User: What surface does this nanobody cover on its target, a POTRA domain-containing protein from Peribacillus?

Target: MNINLEVTLLVNETQVLQKGVFPVNNSRFKENPNKEVALVTSEWIKQLRKKSGFFYEAQIVKVSYDNNEITDIIMESMFFRS

Starting nanobody: QVQLQESGGGLVQAGGSLRLSCAKSGRTSSISVMGWFRQAPGKEREFVAAINLNGGRTNYADSVKGRFTILRDKGMNTAYLQMNSLEPEDTAVYYCAADWVLGTYDDDWDFWGQGTQVTVSS

The predicted pose of the binder on its target:
């Protein structure tokens, strides 16, 4: 299934909104949606940094998927790929 | 660019304690997680501990739970690994690592130190 991600990043004192549609693993999403979304978001931001020097030191300000704001959960949690 | 410098390694007898330090420098304001990995001779590098700098949550490998504690200083420029009740099996090169998004059990982290040797003798 796909999710609609929105991430607000702080880059050089400017807030920049990034939007995208991403596939998630159905089984992992059903088991722990916040963990699956955090892993997808982390990978996306790493790819943005690789493609553009503008995002090199980007900081996460806000994260939401499908109208669910999960910023605090992601920023306060450790999620590991296994 | 981010630089990580480990210190505090050395030789210690079994049952003893060591505290490792890792200082980050350079453009570090976006770093959100710091952690420690270790590699014993002939083995793959393995996760030891991590701390999320934003909320202070920690995670530990099962083999070190209850014996090791990861800490950060107030300024969040230095992470520490307090290692108590050391065993010969803890002998390894210990690496500091950092990432600006999230940490992982695998060694796919953005920044690495050069490593510091910890040797635990019987």
């Amino acid at each position: 299934m796909n999710i609609n991600l929105e991430v607000t990043l702080l880059v050089n004192e400017t807030q920049v909104l990034q939007k995208g549609v991403f596939p998630v693993n159905n089984s992992r999403f059903k088991e722990n949606p916040n963990k699956e979304v955090a892993l997808v978001t982390s990978e996306w931001i790493k790819q943005l940094r690789k493609k553009s020097g503008f995002f090199y030191e980007a900081q996460i300000v806000k994260v939401s998927y499908d109208n669910n704001e999960i910023t605090d959960i992601i920023m306060e949690s450790m999620f590991f790929r296994s | 660019q981010v630089q990580l410098q480990e210190s505090g390694g050395g030789l210690v007898q079994a049952g003893g304690s060591l505290r490792l330090s890792c200082a980050k420098s350079g453009r570090t304001s976006s770093i959100s997680v710091m952690g420690w990995f270790r590699q014993a001779p002939g083995k793959e590098r393995e996760f030891v501990a991590a701390i999320n700098l934003n909320g202070g949550r920690t995670n530990y490998a099962d083999s070190v739970k209850g014996r090791f504690t990861i800490l950060r200083d107030k300024g969040m420029n230095t992470a520490y690994l307090q290692m108590n009740s050391l065993e010969p099996e803890d002998t390894a090169v210990y690496y500091c690592a950092a990432d600006w998004v999230l940490g992982t059990y695998d060694d796919d982290w953005d920044f690495w130190g050069q490593g510091t040797q910890v040797t635990v003798s019987s």

Expert: It covers a helical face from Ala38 to Arg49, the loop around Glu57, and the stretch from Met75 to Arg81 near the target's C-terminus. Numbering is sequential along each chain, with no antibody scheme. All structures and effects here are computed rather than measured, by comparing predicted interfaces. Each variant is compared with the baseline, the best design so far.

User: What do W100D and T104M do together in CDR3?

Expert: The variant scores below the starting design, which remains the baseline. Binder Trp100 originally lies against target Arg49, while Thr104 only grazes target Phe80 and Arg81. No reliable pose emerges for the variant, so neither substitution can be singled out.

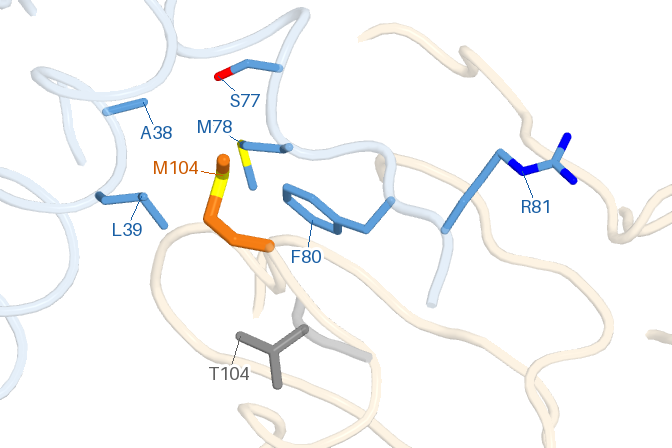
T104M near target Met78, Phe80 and Arg81, with the old side chain gray, the new one orange and target residues blue. Each close-up shows one of several predicted models, with close polar atoms joined by dashes; the text follows the consensus of the predictions, so the two can differ.

User: And W100Y with Y105P?

Expert: Predicted binding is reduced, so the baseline stays. Binder Trp100 and Tyr105 normally rest on target Arg49 and Phe80, respectively. Proline removes an aromatic ring and constrains the backbone, which might disturb CDR3, but the pose is too uncertain to tell.

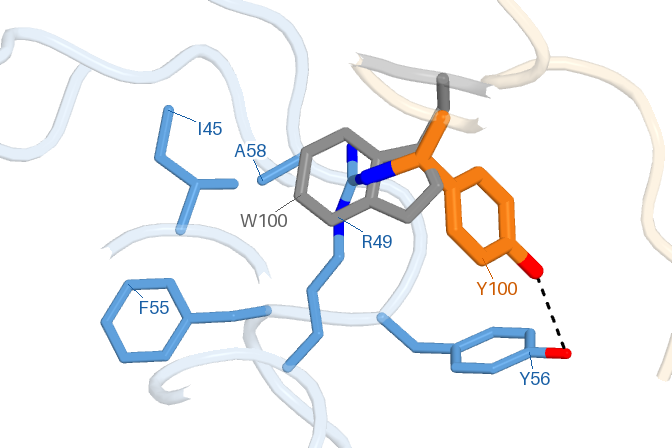
W100Y near target Ile45, Arg49 and Tyr56.

User: What about A50G in CDR2 with Y105H?

Expert: Predicted binding is essentially unchanged, and neither is kept. Binder Ala50 touches target Phe80, whereas glycine merely brushes target Met78. Histidine takes over the tyrosine's contact with Phe80, suggesting that another flat ring can serve in this setting.

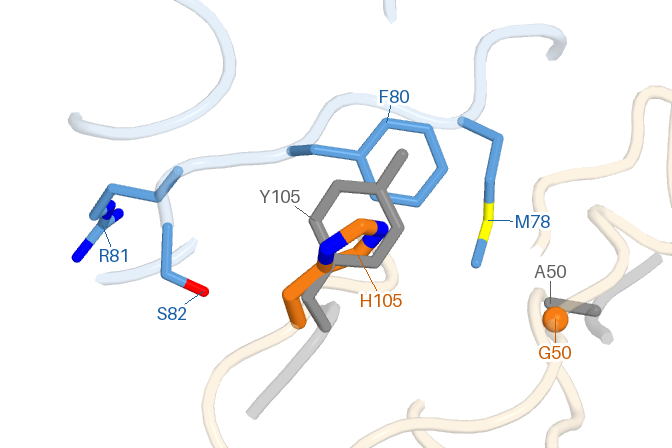
Y105H and A50G beside target Met78, Phe80 and Arg81.

User: How do T104S and D110E fare in CDR3?

Expert: This pair scores above the baseline, and both are carried forward. Binder Ser104 settles against target Arg81, which threonine hardly reaches. Asp110 only skims target Lys46, while the longer Glu110 forms a salt bridge with target Lys50. Extra reach toward a basic helix plausibly helps, although the two effects cannot be separated.

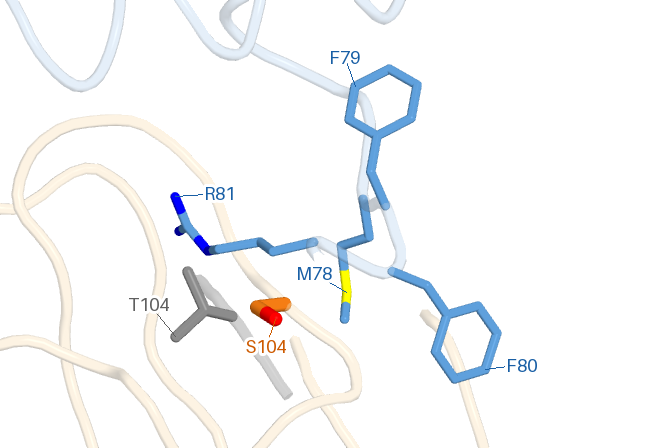
T104S beside target Phe80 and Arg81.

User: What happens with N54R in CDR2?

Expert: It is predicted to strengthen binding and joins the baseline. Asparagine contacts target Met75, and arginine extends over Glu76 too. A long, positive side chain seems suited to this acidic neighborhood. However, the pose shifts, with binder Ala50 gaining contact with target Phe80 and binder Asn52 hydrogen bonding to the backbone of target Ser77, so the benefit may be partly indirect.

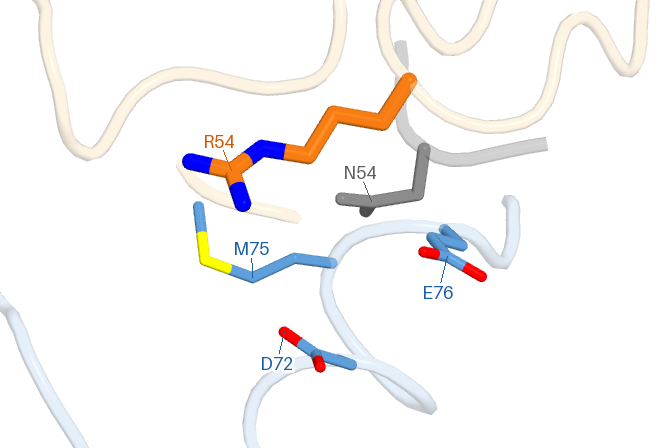
N54R near target Asp72, Met75 and Glu76, with the old binder laid onto the new pose.

User: Suppose R27K in CDR1 is combined with Y105H.

Expert: That scores far below the baseline and is dropped. Binder Lys27 still touches target Glu57 but loses arginine's salt bridge. His105 stays on target Phe80, while binder Asp108 loses a backbone hydrogen bond to target Arg81. The earlier tolerance of histidine casts suspicion on lysine, but that was a different baseline with a different partner substitution.

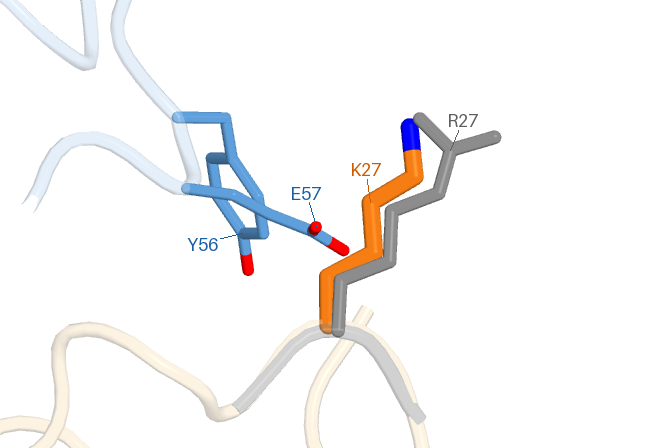
R27K beside target Tyr56 and Glu57, with the old binder laid onto the new pose.

User: What about D99F and S104K in CDR3?

Expert: Predicted binding is sharply reduced, leaving the baseline in place. In the baseline, binder Asp99 forms a salt bridge with target Arg81, and Ser104 sits at the fringe of Phe80 and Arg81. Removing an acid and adding a base near that arginine could both be unfavorable, though there is no dependable pose to check.

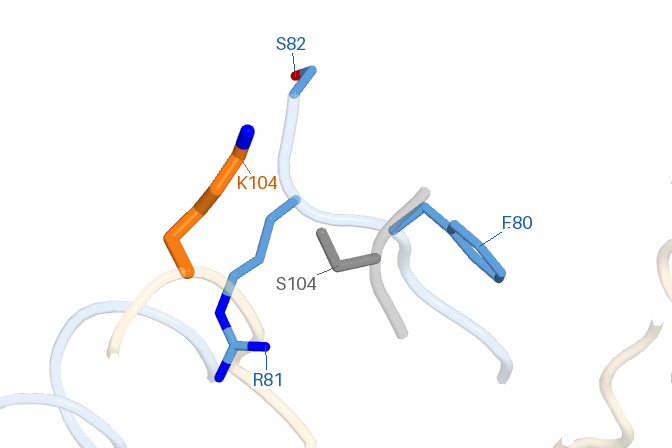
S104K near target Phe80, Arg81 and Ser82, with the variant laid onto the earlier design's pose.

User: And G103F with Y105D, in the same loop?

Expert: They are predicted to weaken binding greatly, and neither is retained. Binder Gly103 makes backbone-to-backbone hydrogen bonds with target Phe79 and Arg81. Phenylalanine loses these, although it spreads across target Lys35, Ala38, Leu39 and Phe79 through Arg81. Asp105 gives up the Phe80 contact for a salt bridge with Arg81, while binder Asp99 loses its own. The new contacts apparently cannot replace the backbone pairing and ring packing.

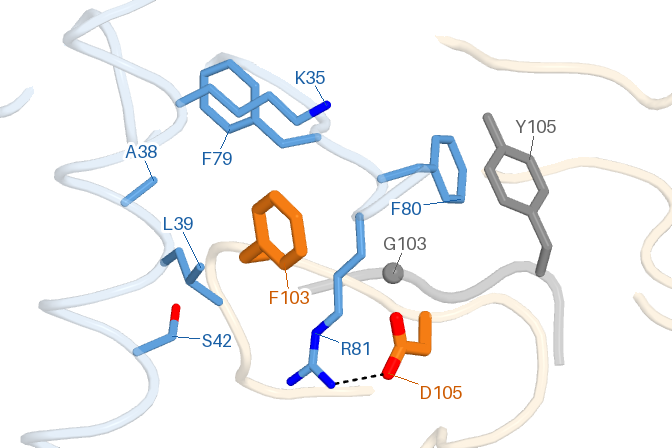
G103F and Y105D near target Leu39, Phe79, Phe80 and Arg81, with the old binder laid onto the new pose.

User: What does W100L do alone?

Expert: Predicted binding is improved, so leucine enters the baseline. By now, binder Trp100 makes only glancing contact with target Ser42. Leucine nestles against target Ser42, Ile45 and Ile60, suggesting that a compact, branched side chain fits this largely hydrophobic spot better. In CDR1, binder Ser29 gains a hydrogen bond to target Arg49, and Ser30 pairs with the backbone of target Ala58.

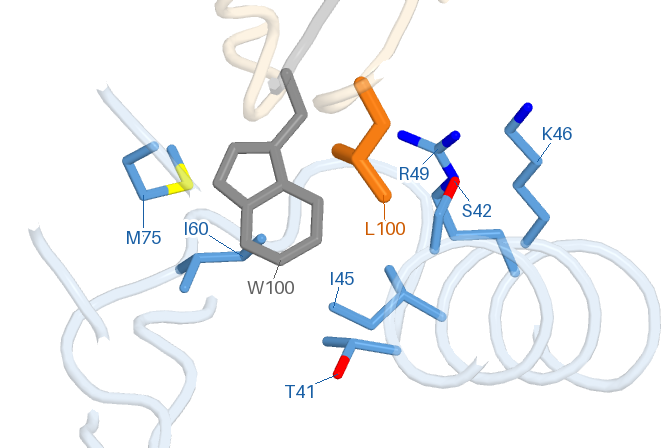
W100L among target Ser42, Ile45, Arg49 and Ile60.

User: How about Y105S on its own?

Expert: It scores well below the baseline and is discarded. Serine still touches target Phe80 and adds a backbone hydrogen bond with Arg81, but offers much less surface than tyrosine. Binder Ala50 also loses contact with target Met78, and Arg54 loses a salt bridge it has in the baseline with target Asp72. The ring probably helps seat the wider interface.

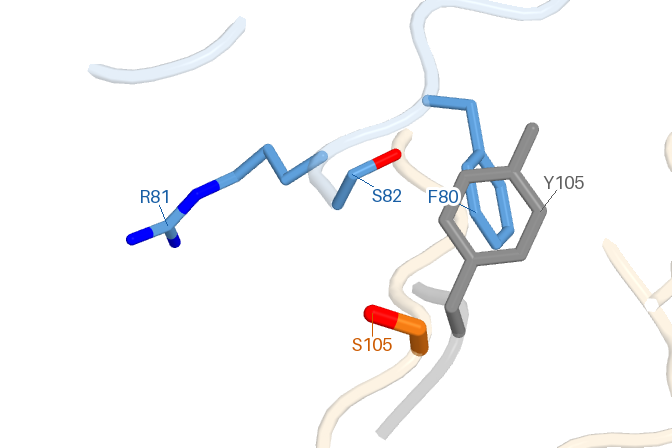
Y105S beside target Phe80, Arg81 and Ser82.

User: What if L100W restores tryptophan, with F111Y further along CDR3?

Expert: Predicted binding is greatly reduced, so the baseline holds. Tryptophan touches target Ile45 and Arg49 but gives up leucine's contacts with Ser42 and Ile60. Binder Tyr111 hydrogen bonds to Arg49, where phenylalanine has no consistent contact, and the CDR1 bonds gained with leucine disappear. This fits a preference for leucine, though tyrosine may contribute to the drop.

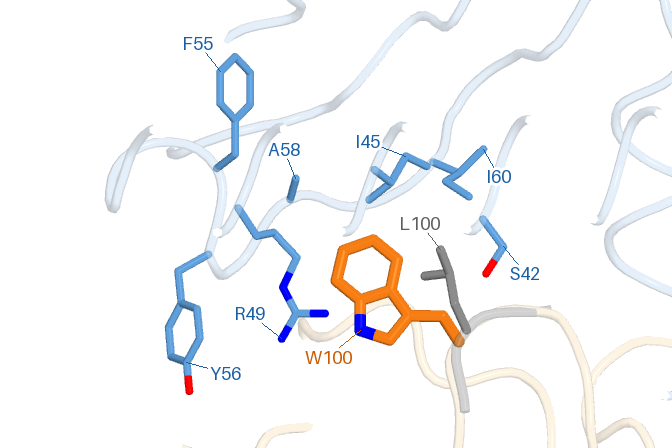
L100W among target Ser42, Ile45, Arg49 and Ile60.

User: What comes of R54I and G55S in CDR2?

Expert: The variant scores about level with the baseline and is not adopted. Binder Ile54 keeps contact with target Met75 and Glu76 but loses the Asp72 salt bridge. Ser55 rests on Glu76 and hydrogen bonds to its backbone, where glycine scarcely makes contact. Either these changes offset each other, or packing matters more than charge at position 54.

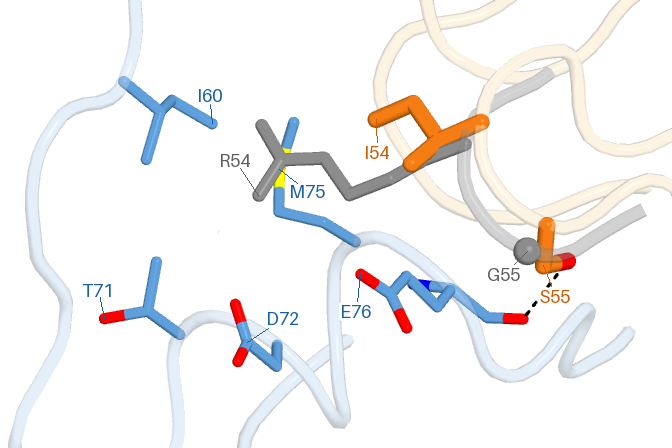
R54I and G55S near target Asp72, Met75 and Glu76.

User: And A50K?

Expert: It is predicted to weaken binding severely, so alanine stays. Binder Ala50 tucks against target Met78 and Phe80, and with lysine no trustworthy pose is found. A long, charged side chain probably cannot fit against this hydrophobic pair, whereas the small glycine is tolerated alongside Y105H.

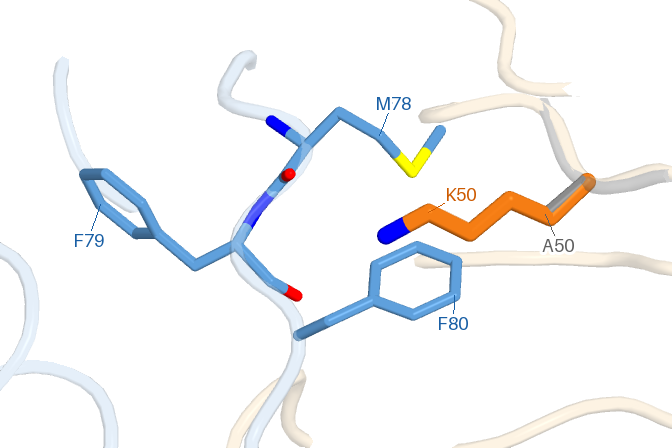
A50K near target Met78, Phe79 and Phe80, with the variant laid onto the earlier design's pose.

User: How does L102R fare in CDR3?

Expert: It scores far below the baseline, which keeps its leucine. Binder Leu102 lies among target Ala38, Leu39, Phe79 and Arg81, with a backbone hydrogen bond to Arg81. The variant's pose is unresolved, but placing a positive charge in a mostly nonpolar pocket beside another arginine is a likely problem.

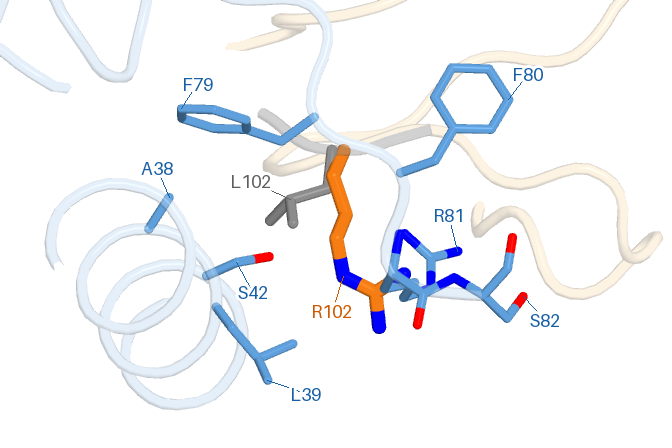
L102R near target Ala38, Leu39, Phe79 and Arg81, with the variant laid onto the earlier design's pose.

User: What about N52F in CDR2?

Expert: Predicted binding is reduced, and asparagine remains. Binder Asn52 hydrogen bonds to the backbone of target Met75 and Ser77. Phenylalanine covers Met75 through Met78 but cannot make those bonds, and CDR1 loses hydrogen bonds too. Exposed backbone here seems to need a polar partner more than extra packing.

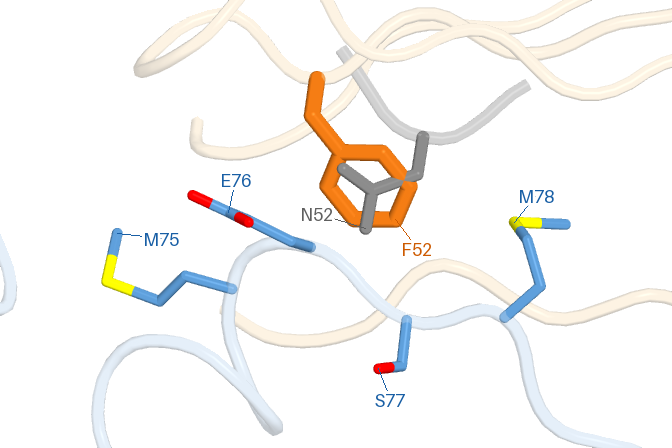
N52F beside target Met75, Glu76, Ser77 and Met78.

User: And S29V with S30H in CDR1?

Expert: Together they score above the baseline, and both are kept. Binder Val29 leans on target Arg49, replacing serine's hydrogen bond. His30 preserves serine's contacts with target Gln59 and Ile60, including the hydrogen bond to the Ile60 backbone, while its own backbone switches partners from target Ala58 to Arg49. Binder Thr28 also gains contact with target Glu57. Closer CDR1 packing may explain the gain, but neither substitution is tested alone.

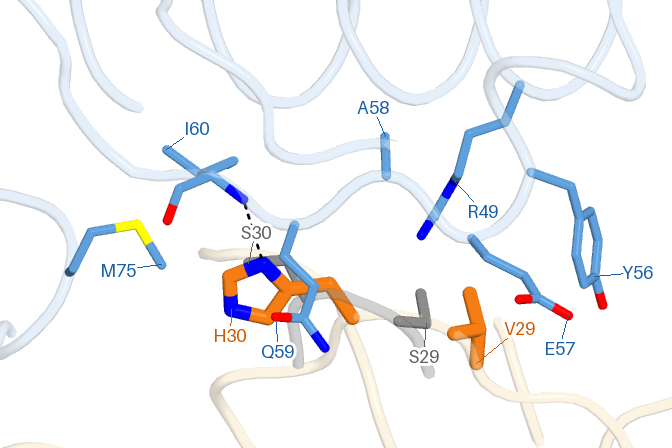
S30H and S29V near target Arg49, Ala58, Gln59 and Ile60.

User: Which design is best overall?

Expert: That latest variant, which carries S29V, S30H, N54R, W100L, S104 from T104S, and D110E. It scores far above the start, with a confidently predicted interface.

Final nanobody: QVQLQESGGGLVQAGGSLRLSCAKSGRTVHISVMGWFRQAPGKEREFVAAINLRGGRTNYADSVKGRFTILRDKGMNTAYLQMNSLEPEDTAVYYCAADLVLGSYDDDWEFWGQGTQVTVSS

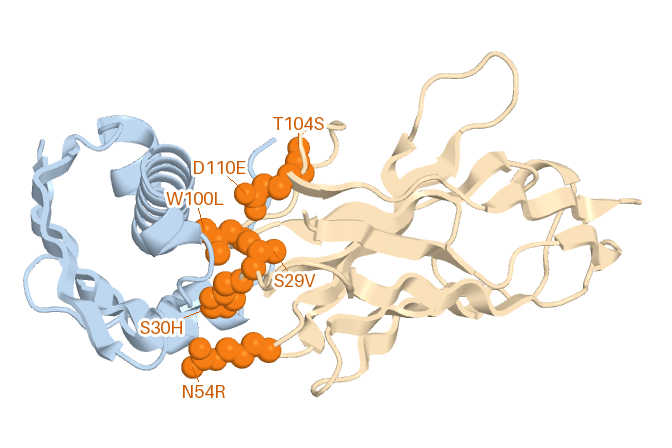
The final complex, with the target pale blue, the binder pale orange and side chains that differ from the start as orange spheres.

User: So what does this target want from a binder?

Expert: The predictions favor leucines at binder positions 100 and 102, the first against target Ile45 and Ile60, the second against Ala38, Leu39 and Phe79. Around target Met78 and Phe80, they favor a small residue at binder position 50 and an aromatic ring at 105. Binder Asn52 and Gly103 supply hydrogen bonds to the target's backbone, and position 54 appears to suit a side chain that covers target Met75 and Glu76.

With less certainty, since these positions change only in pairs, they favor binder Val29, His30 and a small Ser104, Arg27 opposite target Glu57, and acids at 99 and 110 facing the target's lysines and arginines. They argue against long, positive side chains at 50 or 102, tryptophan at 100, losing the ring at 105, and trading hydrogen bonds to the target's backbone for bulk.